Side-chain changes in an antibody Fv modelled against a Thiobacillus HMA domain

The surface covered by the antibody comprised the end of one helix, the loop that followed it, and a neighbouring loop leading into a second helix. It belonged to an HMA domain-containing protein from an unclassified Thiobacillus, and it mixed small nonpolar side chains with polar and acidic ones. All structures and binding outcomes described here were computed, and none was measured.

Target sequence: MYQFQVDGMGCSRCVNKITQAIQAHDPTAVVQADLDAGRISVATDAPADVVCEIVAKLGYRVRQSG

Starting Fv, heavy chain (HC) and light chain (LC): VH: EVQLVESGAEVKKPGASVKVSCKASGYTFTDHVITWVRQAPGQGLEWMGWIIPQNGQTNYAQRLQGRVTMTTDTSTSTAYMELRSLRSDDTAVYYCARLLRARRGSPENELDPWGQGTLVTVSS VL: DIQMTQSPSSLSASVGDRVTITCRASQSIYSSLNWYQQKPGKAPKLLISAASRLQSGVPSRFSGSGSGTDFTLTISSLQPDDFATYYCQQNYGGTFTFGQGTKLEIK

Modelled complex:
Amino acid sequence: MYQFQVDGMGCSRCVNKITQAIQAHDPTAVVQADLDAGRISVATDAPADVVCEIVAKLGYRVRQSG
Amino acid sequence: EVQLVESGAEVKKPGASVKVSCKASGYTFTDHVITWVRQAPGQGLEWMGWIIPQNGQTNYAQRLQGRVTMTTDTSTSTAYMELRSLRSDDTAVYYCARLLRARRGSPENELDPWGQGTLVTVSS
Amino acid sequence: DIQMTQSPSSLSASVGDRVTITCRASQSIYSSLNWYQQKPGKAPKLLISAASRLQSGVPSRFSGSGSGTDFTLTISSLQPDDFATYYCQQNYGGTFTFGQGTKLEIK
Repeated sequence: MYQFQVDGMGCSRCVNKITQAIQAHDPTAVVQADLDAGRISVATDAPADVVCEIVAKLGYRVRQSG
Repeated sequence: EVQLVESGAEVKKPGASVKVSCKASGYTFTDHVITWVRQAPGQGLEWMGWIIPQNGQTNYAQRLQGRVTMTTDTSTSTAYMELRSLRSDDTAVYYCARLLRARRGSPENELDPWGQGTLVTVSS
Repeated sequence: DIQMTQSPSSLSASVGDRVTITCRASQSIYSSLNWYQQKPGKAPKLLISAASRLQSGVPSRFSGSGSGTDFTLTISSLQPDDFATYYCQQNYGGTFTFGQGTKLEIK
């Protein structure tokens, strides 16, 4: 399970958009968000840098934090 | 026990549509993904697409875009695959299969179980 | 969609032989590749996931290797139960395309 810090993730709509984009790449992925911390947890077989690229293409600043 | 039970065999004419059902039991239907795969007689496996029952999101194989629709009914734990504008080369066994969601100790994106398969025959 | 090219299409071998089947992806799929075995009239059975992870209950004579675009399934000493059709299947990028299959027959 990866941890990512996501700047600009301010609402549940943002979380849904990020989740659907990750699940378009890996439909088995599980995404959990902490909006207050600006963090997502992603369980996926995809490489972490691929997840970062997906989130970045949506217009968010993103970095792996664990 | 986890099971996927598909609807019975169908005979169709070219130009018709077919809708195959896949009833799931033994697990929480919205926790996992449903995948459809077909196999023409004597031929290999062809991935058709998947559907996420939790949110209805789908992805279809490029060569089937525009002819296939996958849906679910979460109240009956049933997935459906509809193929329209049938041609003779759509004759195949149609499988549904559960694609396991990523969880601790199960990272493999494994198709398990498979339905028993539904023979659809398209002939004049 | 990512194309998977599997080689050879068919193969005759004797019990005890070392058998190698290859699969090539049209673009990098990292290690997102599974190998399945299928016997006539039955649904496919998963042998190897993530290019190299042997599934529980699968004999250790089966192994998988590769990453990126080129992948290999190896049977180190062929047994009678291994005569079947083998498929690679990629699971990268939201698609799940299969190779065309390799039919393994007794010589």

Numbering ran sequentially along each chain and followed no antibody scheme. Antibody residues are marked HC or LC, and unmarked residues belong to the target. In the starting model, HC V33, HC W50, HC I52 and LC F96 gathered around P27. CDR-H2 lay along Q20 to A24, CDR-H3 met T28, V30 and D45, and the light chain reached H25, P47 and V50. Each step was compared with the parent sequence, the best design up to that point.

Step 1 combined HC A102W with LC G93N and ranked worse. In CDR-H3, the tryptophan kept the alanine's backbone hydrogen bond to T28 and added packing against A43 and T44. In CDR-L3, the asparagine only grazed A24 and H25, as the glycine had. The contacts did not account for the decline, and neither change was kept.

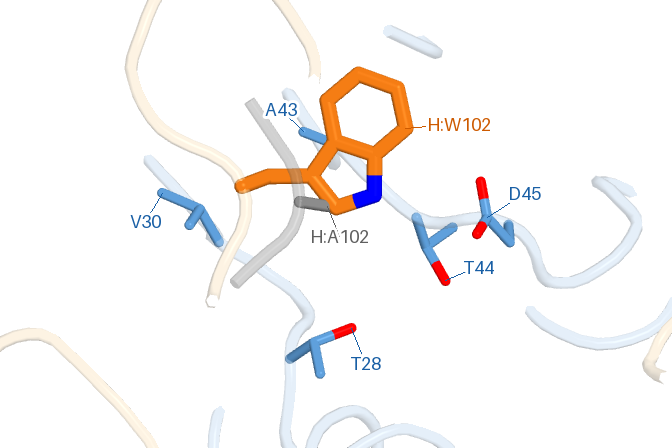
HC A102W near T28, A43 and T44, with the old side chain in gray, the new one in orange and target residues in blue. The close-ups each come from a single predicted structure, whose polar contacts are dashed; a bond that most other predictions lack is treated as absent in the text.

In step 2, HC Q57L and LC S32M were together predicted to boost binding. The CDR-H2 glutamine had hydrogen-bonded to the backbone of Q20, whereas leucine lay against Q20 and Q23, whose methylene groups offer nonpolar surface despite their polar tips. In CDR-L1, methionine reached D45 and A46, where serine had made no lasting contact. The new packing plausibly outweighed the lost hydrogen bond and a lost contact between HC R101 and V30, although the credit could not be divided. Both changes entered the parent sequence.

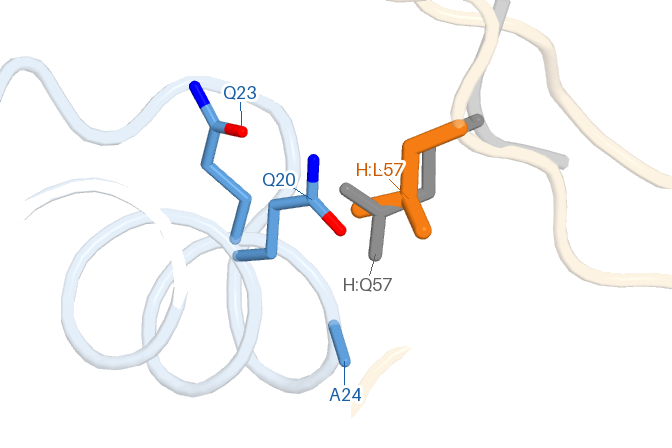
HC Q57L beside Q20, Q23 and A24.

The calculation strongly disfavored the pairing of HC L57I and LC G93R in step 3. Isoleucine, which branches closer to the backbone than leucine, held Q20 but lost Q23. The arginine turned a glancing contact into packing and a backbone hydrogen bond with H25, and it formed a salt bridge with E53. These gains may have been offset by poorer helix packing or by the loss of glycine's flexibility. The pair was discarded.

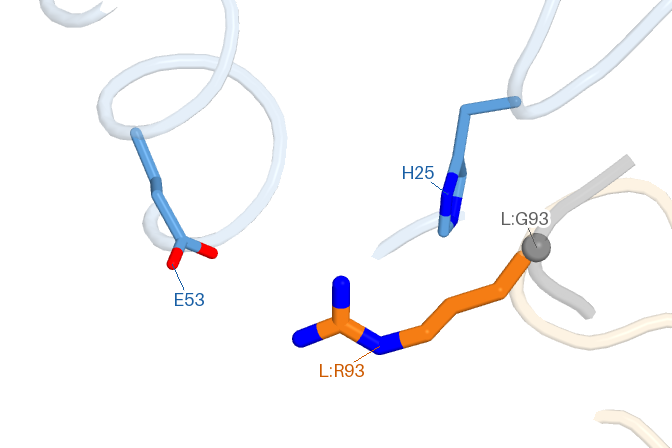
LC G93R with H25 and E53.

Step 4 introduced HC V33F and HC E108D, which were predicted to destabilize the complex severely. The variant could not be placed reliably on the target, so its contacts were unknown. The CDR-H1 valine had rested on P27, while HC E108 had no persistent partner. Crowding of the proline by a phenyl ring was a reasonable but unproven explanation, and the parent sequence stood.

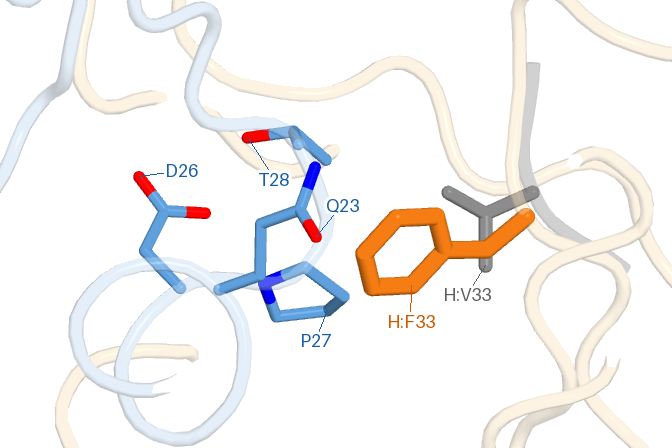
HC V33F laid onto the parent's pose, near D26, P27 and T28.

HC L100V and HC N109E, both in CDR-H3, made up step 5 and ranked better. Valine merely brushed T28, like the leucine before it. The glutamate gave up the asparagine's hydrogen bonds to T28 and D45 and found no stable partner, while HC R101 regained V30. A subtle resettling of the loop may have helped, but the contacts offered no clear explanation. Both changes were carried forward.

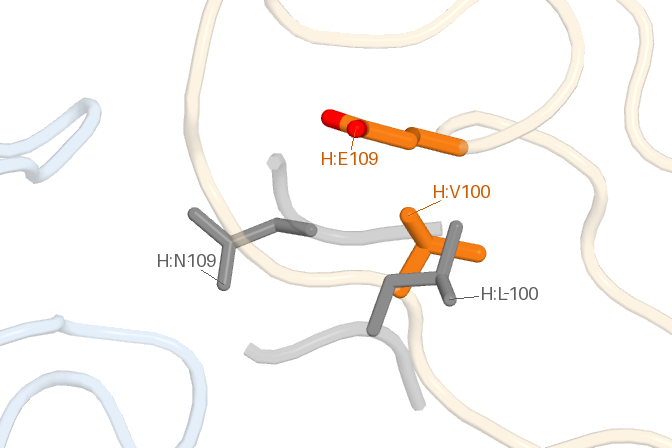
HC N109E and HC L100V, with the old binder laid onto the new pose and no target residue close enough to be drawn.

With LC Y30I and LC Y92N, step 6 was predicted to diminish binding sharply. LC Y30 had spanned P47 and V50, but isoleucine reached only P47. LC Y92 had packed against H25, which asparagine scarcely met. LC M32 also lost A46, and LC R53 in CDR-L2 lost a salt bridge it had made with D45. HC E109 gained packing and a hydrogen bond with T28 but came near the like charge of D26. Removing both rings appeared to loosen the light chain's hold, and the variant was set aside.

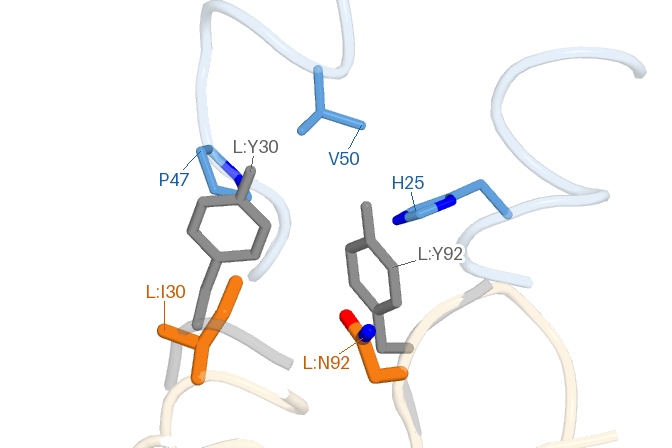
LC Y30I and LC Y92N with H25, P47 and V50.

Step 7, which changed CDR-L3 by LC Y92H and LC G94N, ranked far worse. No dependable binding arrangement emerged. In the parent sequence both positions had engaged H25, the tyrosine through packing and the glycine through a hydrogen bond between backbones. A smaller ring or a side chain added at so close an approach could have disturbed this fit. Neither change was retained.

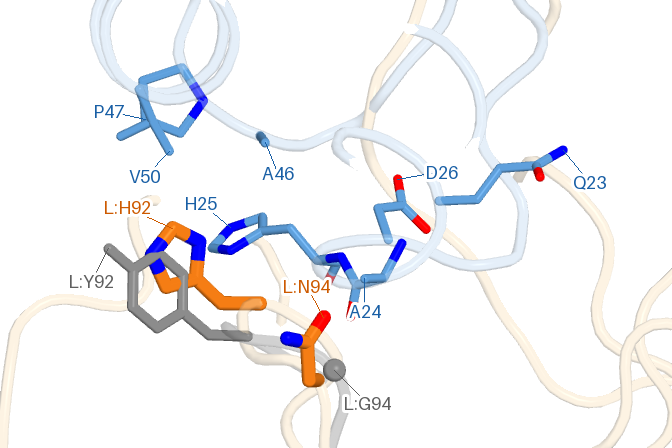
LC G94N and LC Y92H laid onto the parent's pose, near A24, H25 and D26.

In step 8, LC R53K and LC G94L were heavily disfavored by the calculation. Again the position of the antibody was uncertain. Lysine preserved the charge that had paired with D45, albeit with less reach, while leucine added bulk where the backbone had bonded to H25. Both replacements of LC G94 had thus accompanied the loss of a defined pose, suggesting a need for glycine, though neither was made alone. The parent sequence was unchanged.

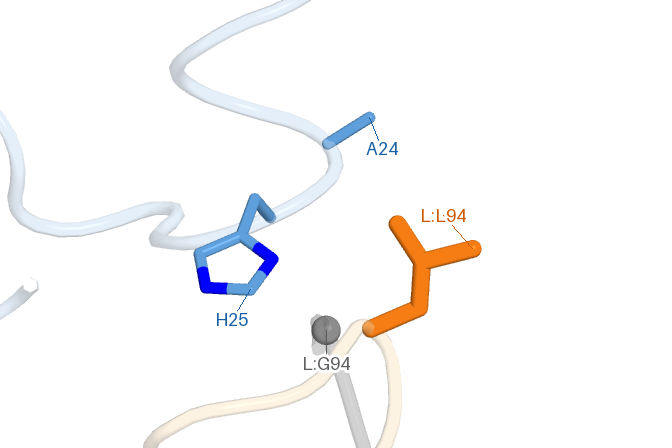
LC G94L laid onto the parent's pose, beside A24 and H25.

Step 9 paired HC S106T with the reversion LC M32S and was predicted to destabilize the complex greatly. HC position 106 made no sustained contact with either side chain. The methionine had by then been touching D26, D45 and A46, and serine held none of them. The antibody shifted, parting LC Y30 from V50 and breaking the salt bridge between LC R53 and D45. The methionine therefore seemed to brace this side of the interface, and the pair was dropped.

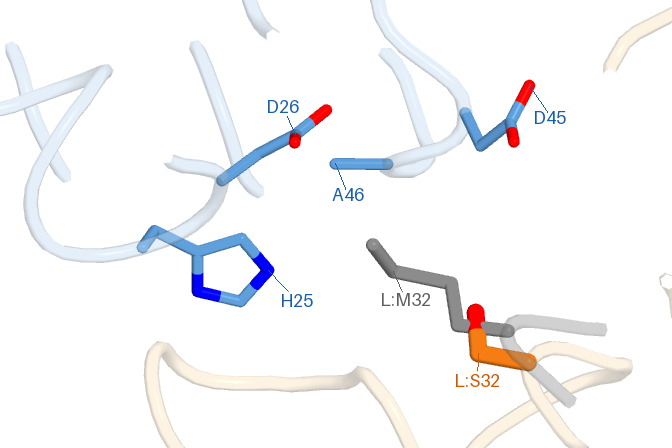
LC M32S with D26, D45 and A46.

HC L57F and LC Y30F, tested in step 10, ranked much worse. The HC phenylalanine kept Q20 and Q23 and added A24, and the LC phenylalanine covered P47 and V50 just as tyrosine had. The contacts left the penalty unexplained, and neither the larger HC side chain nor the missing LC hydroxyl could be singled out. Both were rejected.

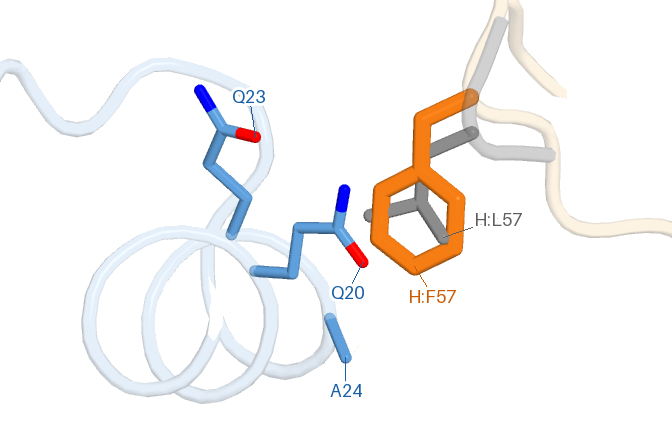
HC L57F against Q20, Q23 and A24.

For step 11, the changes were HC H32F and HC L111K, and the calculation favored them. Neither position, in CDR-H1 and CDR-H3 respectively, engaged the target steadily before or after. However, HC R103 now packed against V30 and A43, while HC V33 lost a contact with T28. The benefit was probably indirect, perhaps arising from how CDR-H3 was supported. This variant became the parent sequence.

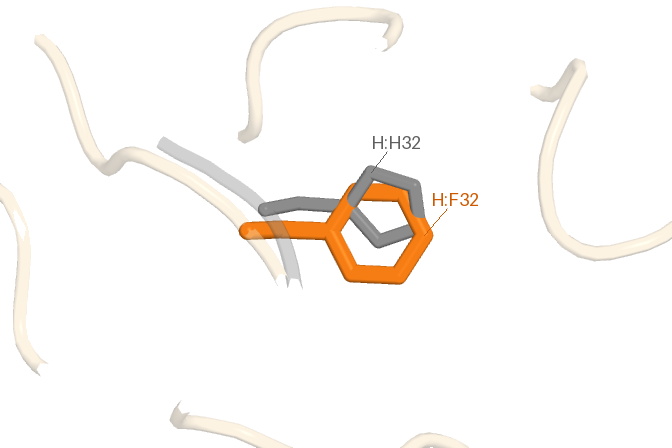
HC H32F, with no target residue near enough to be drawn.

Step 12 brought HC V100Q together with LC M32K and was predicted to diminish binding. Glutamine, like valine, hardly reached T28. Lysine formed a salt bridge with D26 and stayed against D45, but it lost A46. Although a positive charge looked suited to these acidic neighbours, the cost of stripping water from it may have exceeded the return. The changes were not adopted.

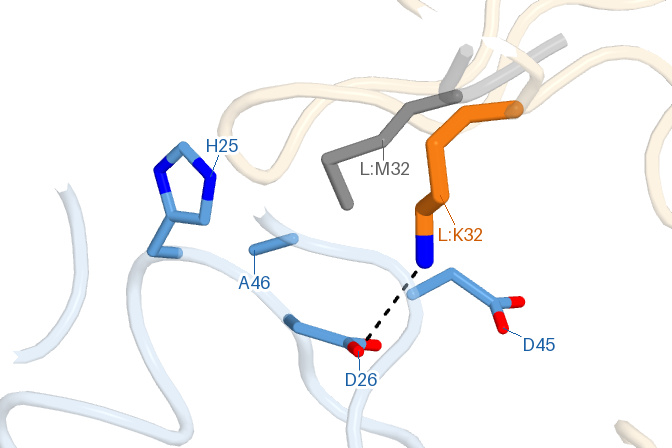
LC M32K with D26, D45 and A46.

A large loss of predicted binding followed HC L57P and LC Y30R in step 13. Proline abandoned the leucine's packing on Q20, Q23 and A24, and its constrained backbone may have distorted CDR-H2, since HC W50 lost A24 and HC N55 lost its hydrogen bond to Q23. Arginine kept P47 but traded V50 for a salt bridge with D49. LC G93 gained a backbone hydrogen bond to H25, whereas HC R103 left V30. The new polar bonds apparently did not repay the lost packing, and the parent sequence remained.

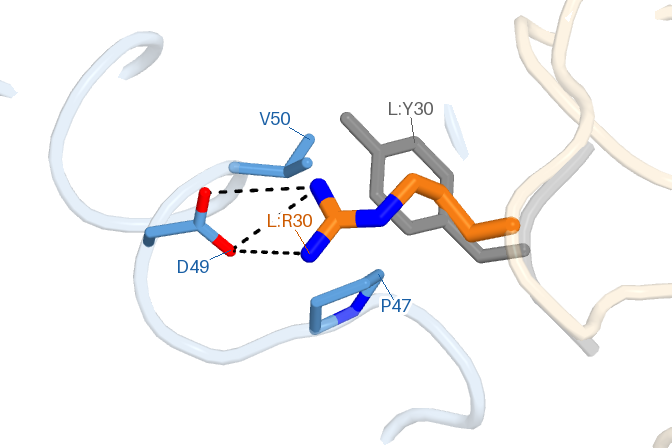
LC Y30R with P47, D49 and V50.

Step 14 revisited HC L57F, now with LC Y92K, and ranked worse. This time the phenylalanine touched only A24, while HC I52 lost P27 and HC N55 lost its bond to Q23. Lysine packed on H25 in place of tyrosine, and LC G94 gained a backbone hydrogen bond with A24. Two unfavorable variants sharing HC F57 hinted that the ring fitted the helix less well than leucine. Neither change went forward.

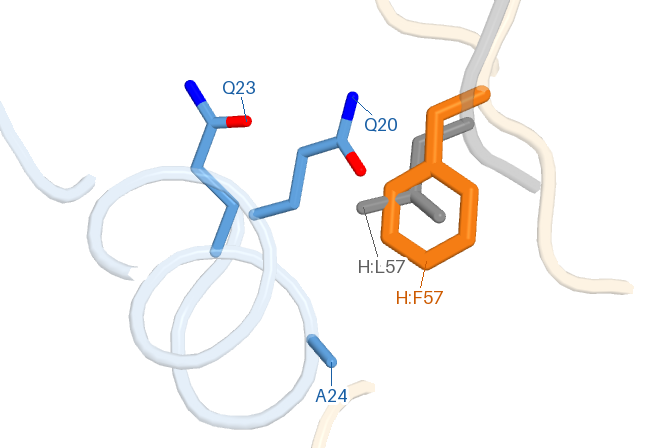
HC L57F near Q20, Q23 and A24.

In step 15, the reversion HC L57Q and the CDR-H3 change HC P107D were disfavored by the calculation. Glutamine restored the hydrogen bond to the Q20 backbone at the expense of packing on Q20, Q23 and A24. The bond from HC N55 to Q23 and the contact of HC R103 with V30 also disappeared. HC position 107 had no steady partner either way, though removing proline may have loosened the loop. The result agreed with step 2 in suggesting a preference for leucine, and the parent sequence was kept.

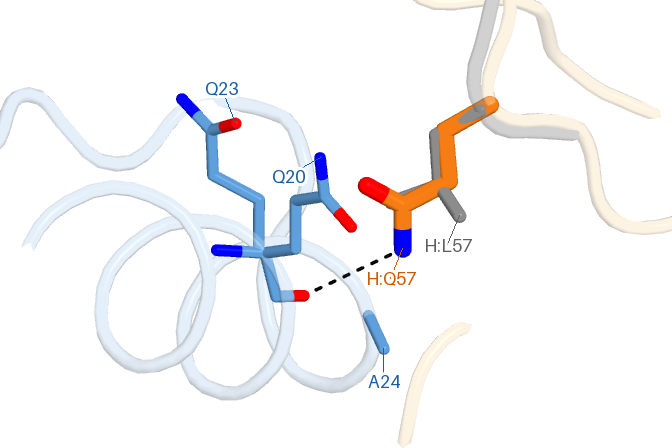
HC L57Q beside Q20, Q23 and A24.

The best design overall was that of step 11, carrying HC H32F, HC Q57L, HC L100V, HC N109E, HC L111K and LC S32M. It ranked far better than the starting Fv, and its interface was predicted with confidence.

Final Fv sequence: VH: EVQLVESGAEVKKPGASVKVSCKASGYTFTDFVITWVRQAPGQGLEWMGWIIPQNGLTNYAQRLQGRVTMTTDTSTSTAYMELRSLRSDDTAVYYCARLVRARRGSPEEEKDPWGQGTLVTVSS VL: DIQMTQSPSSLSASVGDRVTITCRASQSIYSMLNWYQQKPGKAPKLLISAASRLQSGVPSRFSGSGSGTDFTLTISSLQPDDFATYYCQQNYGGTFTFGQGTKLEIK

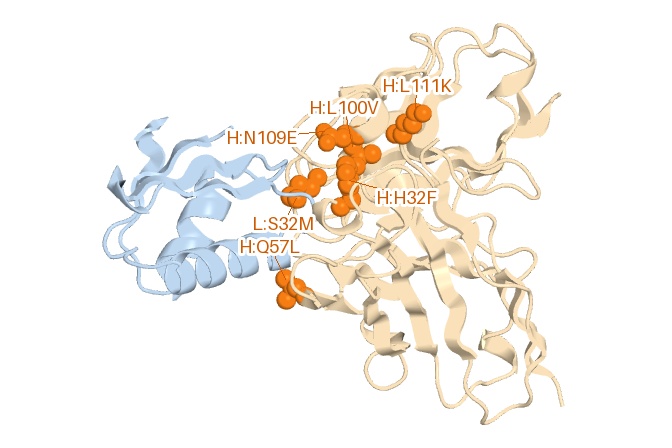
The whole final complex, with the target in pale blue, the binder in pale orange and side chains that differ from the start as orange spheres.

Because the changes came in pairs, preferences at single positions remained inferences. The predictions favored a close nonpolar fit around P27, supplied by HC V33, HC W50, HC I52 and LC F96. Along Q20 to A24 they favored leucine at HC 57, beside the hydrogen bond from HC N55 to Q23. H25 was best served by LC Y92 and the backbones of LC G93 and LC G94. The patch of D26, D45 and A46 suited methionine at LC 32, with LC R53 pairing with D45, and P47 and V50 suited tyrosine at LC 30. CDR-H3 completed the site, with HC L99 and the HC A102 backbone on T28 and the long side chains of HC R101 and HC R103 on V30. The calculations argued against adding bulk at HC 33 or the CDR-L3 glycines, replacing the two light-chain tyrosines, and exchanging nonpolar packing for a salt bridge or a lone hydrogen bond.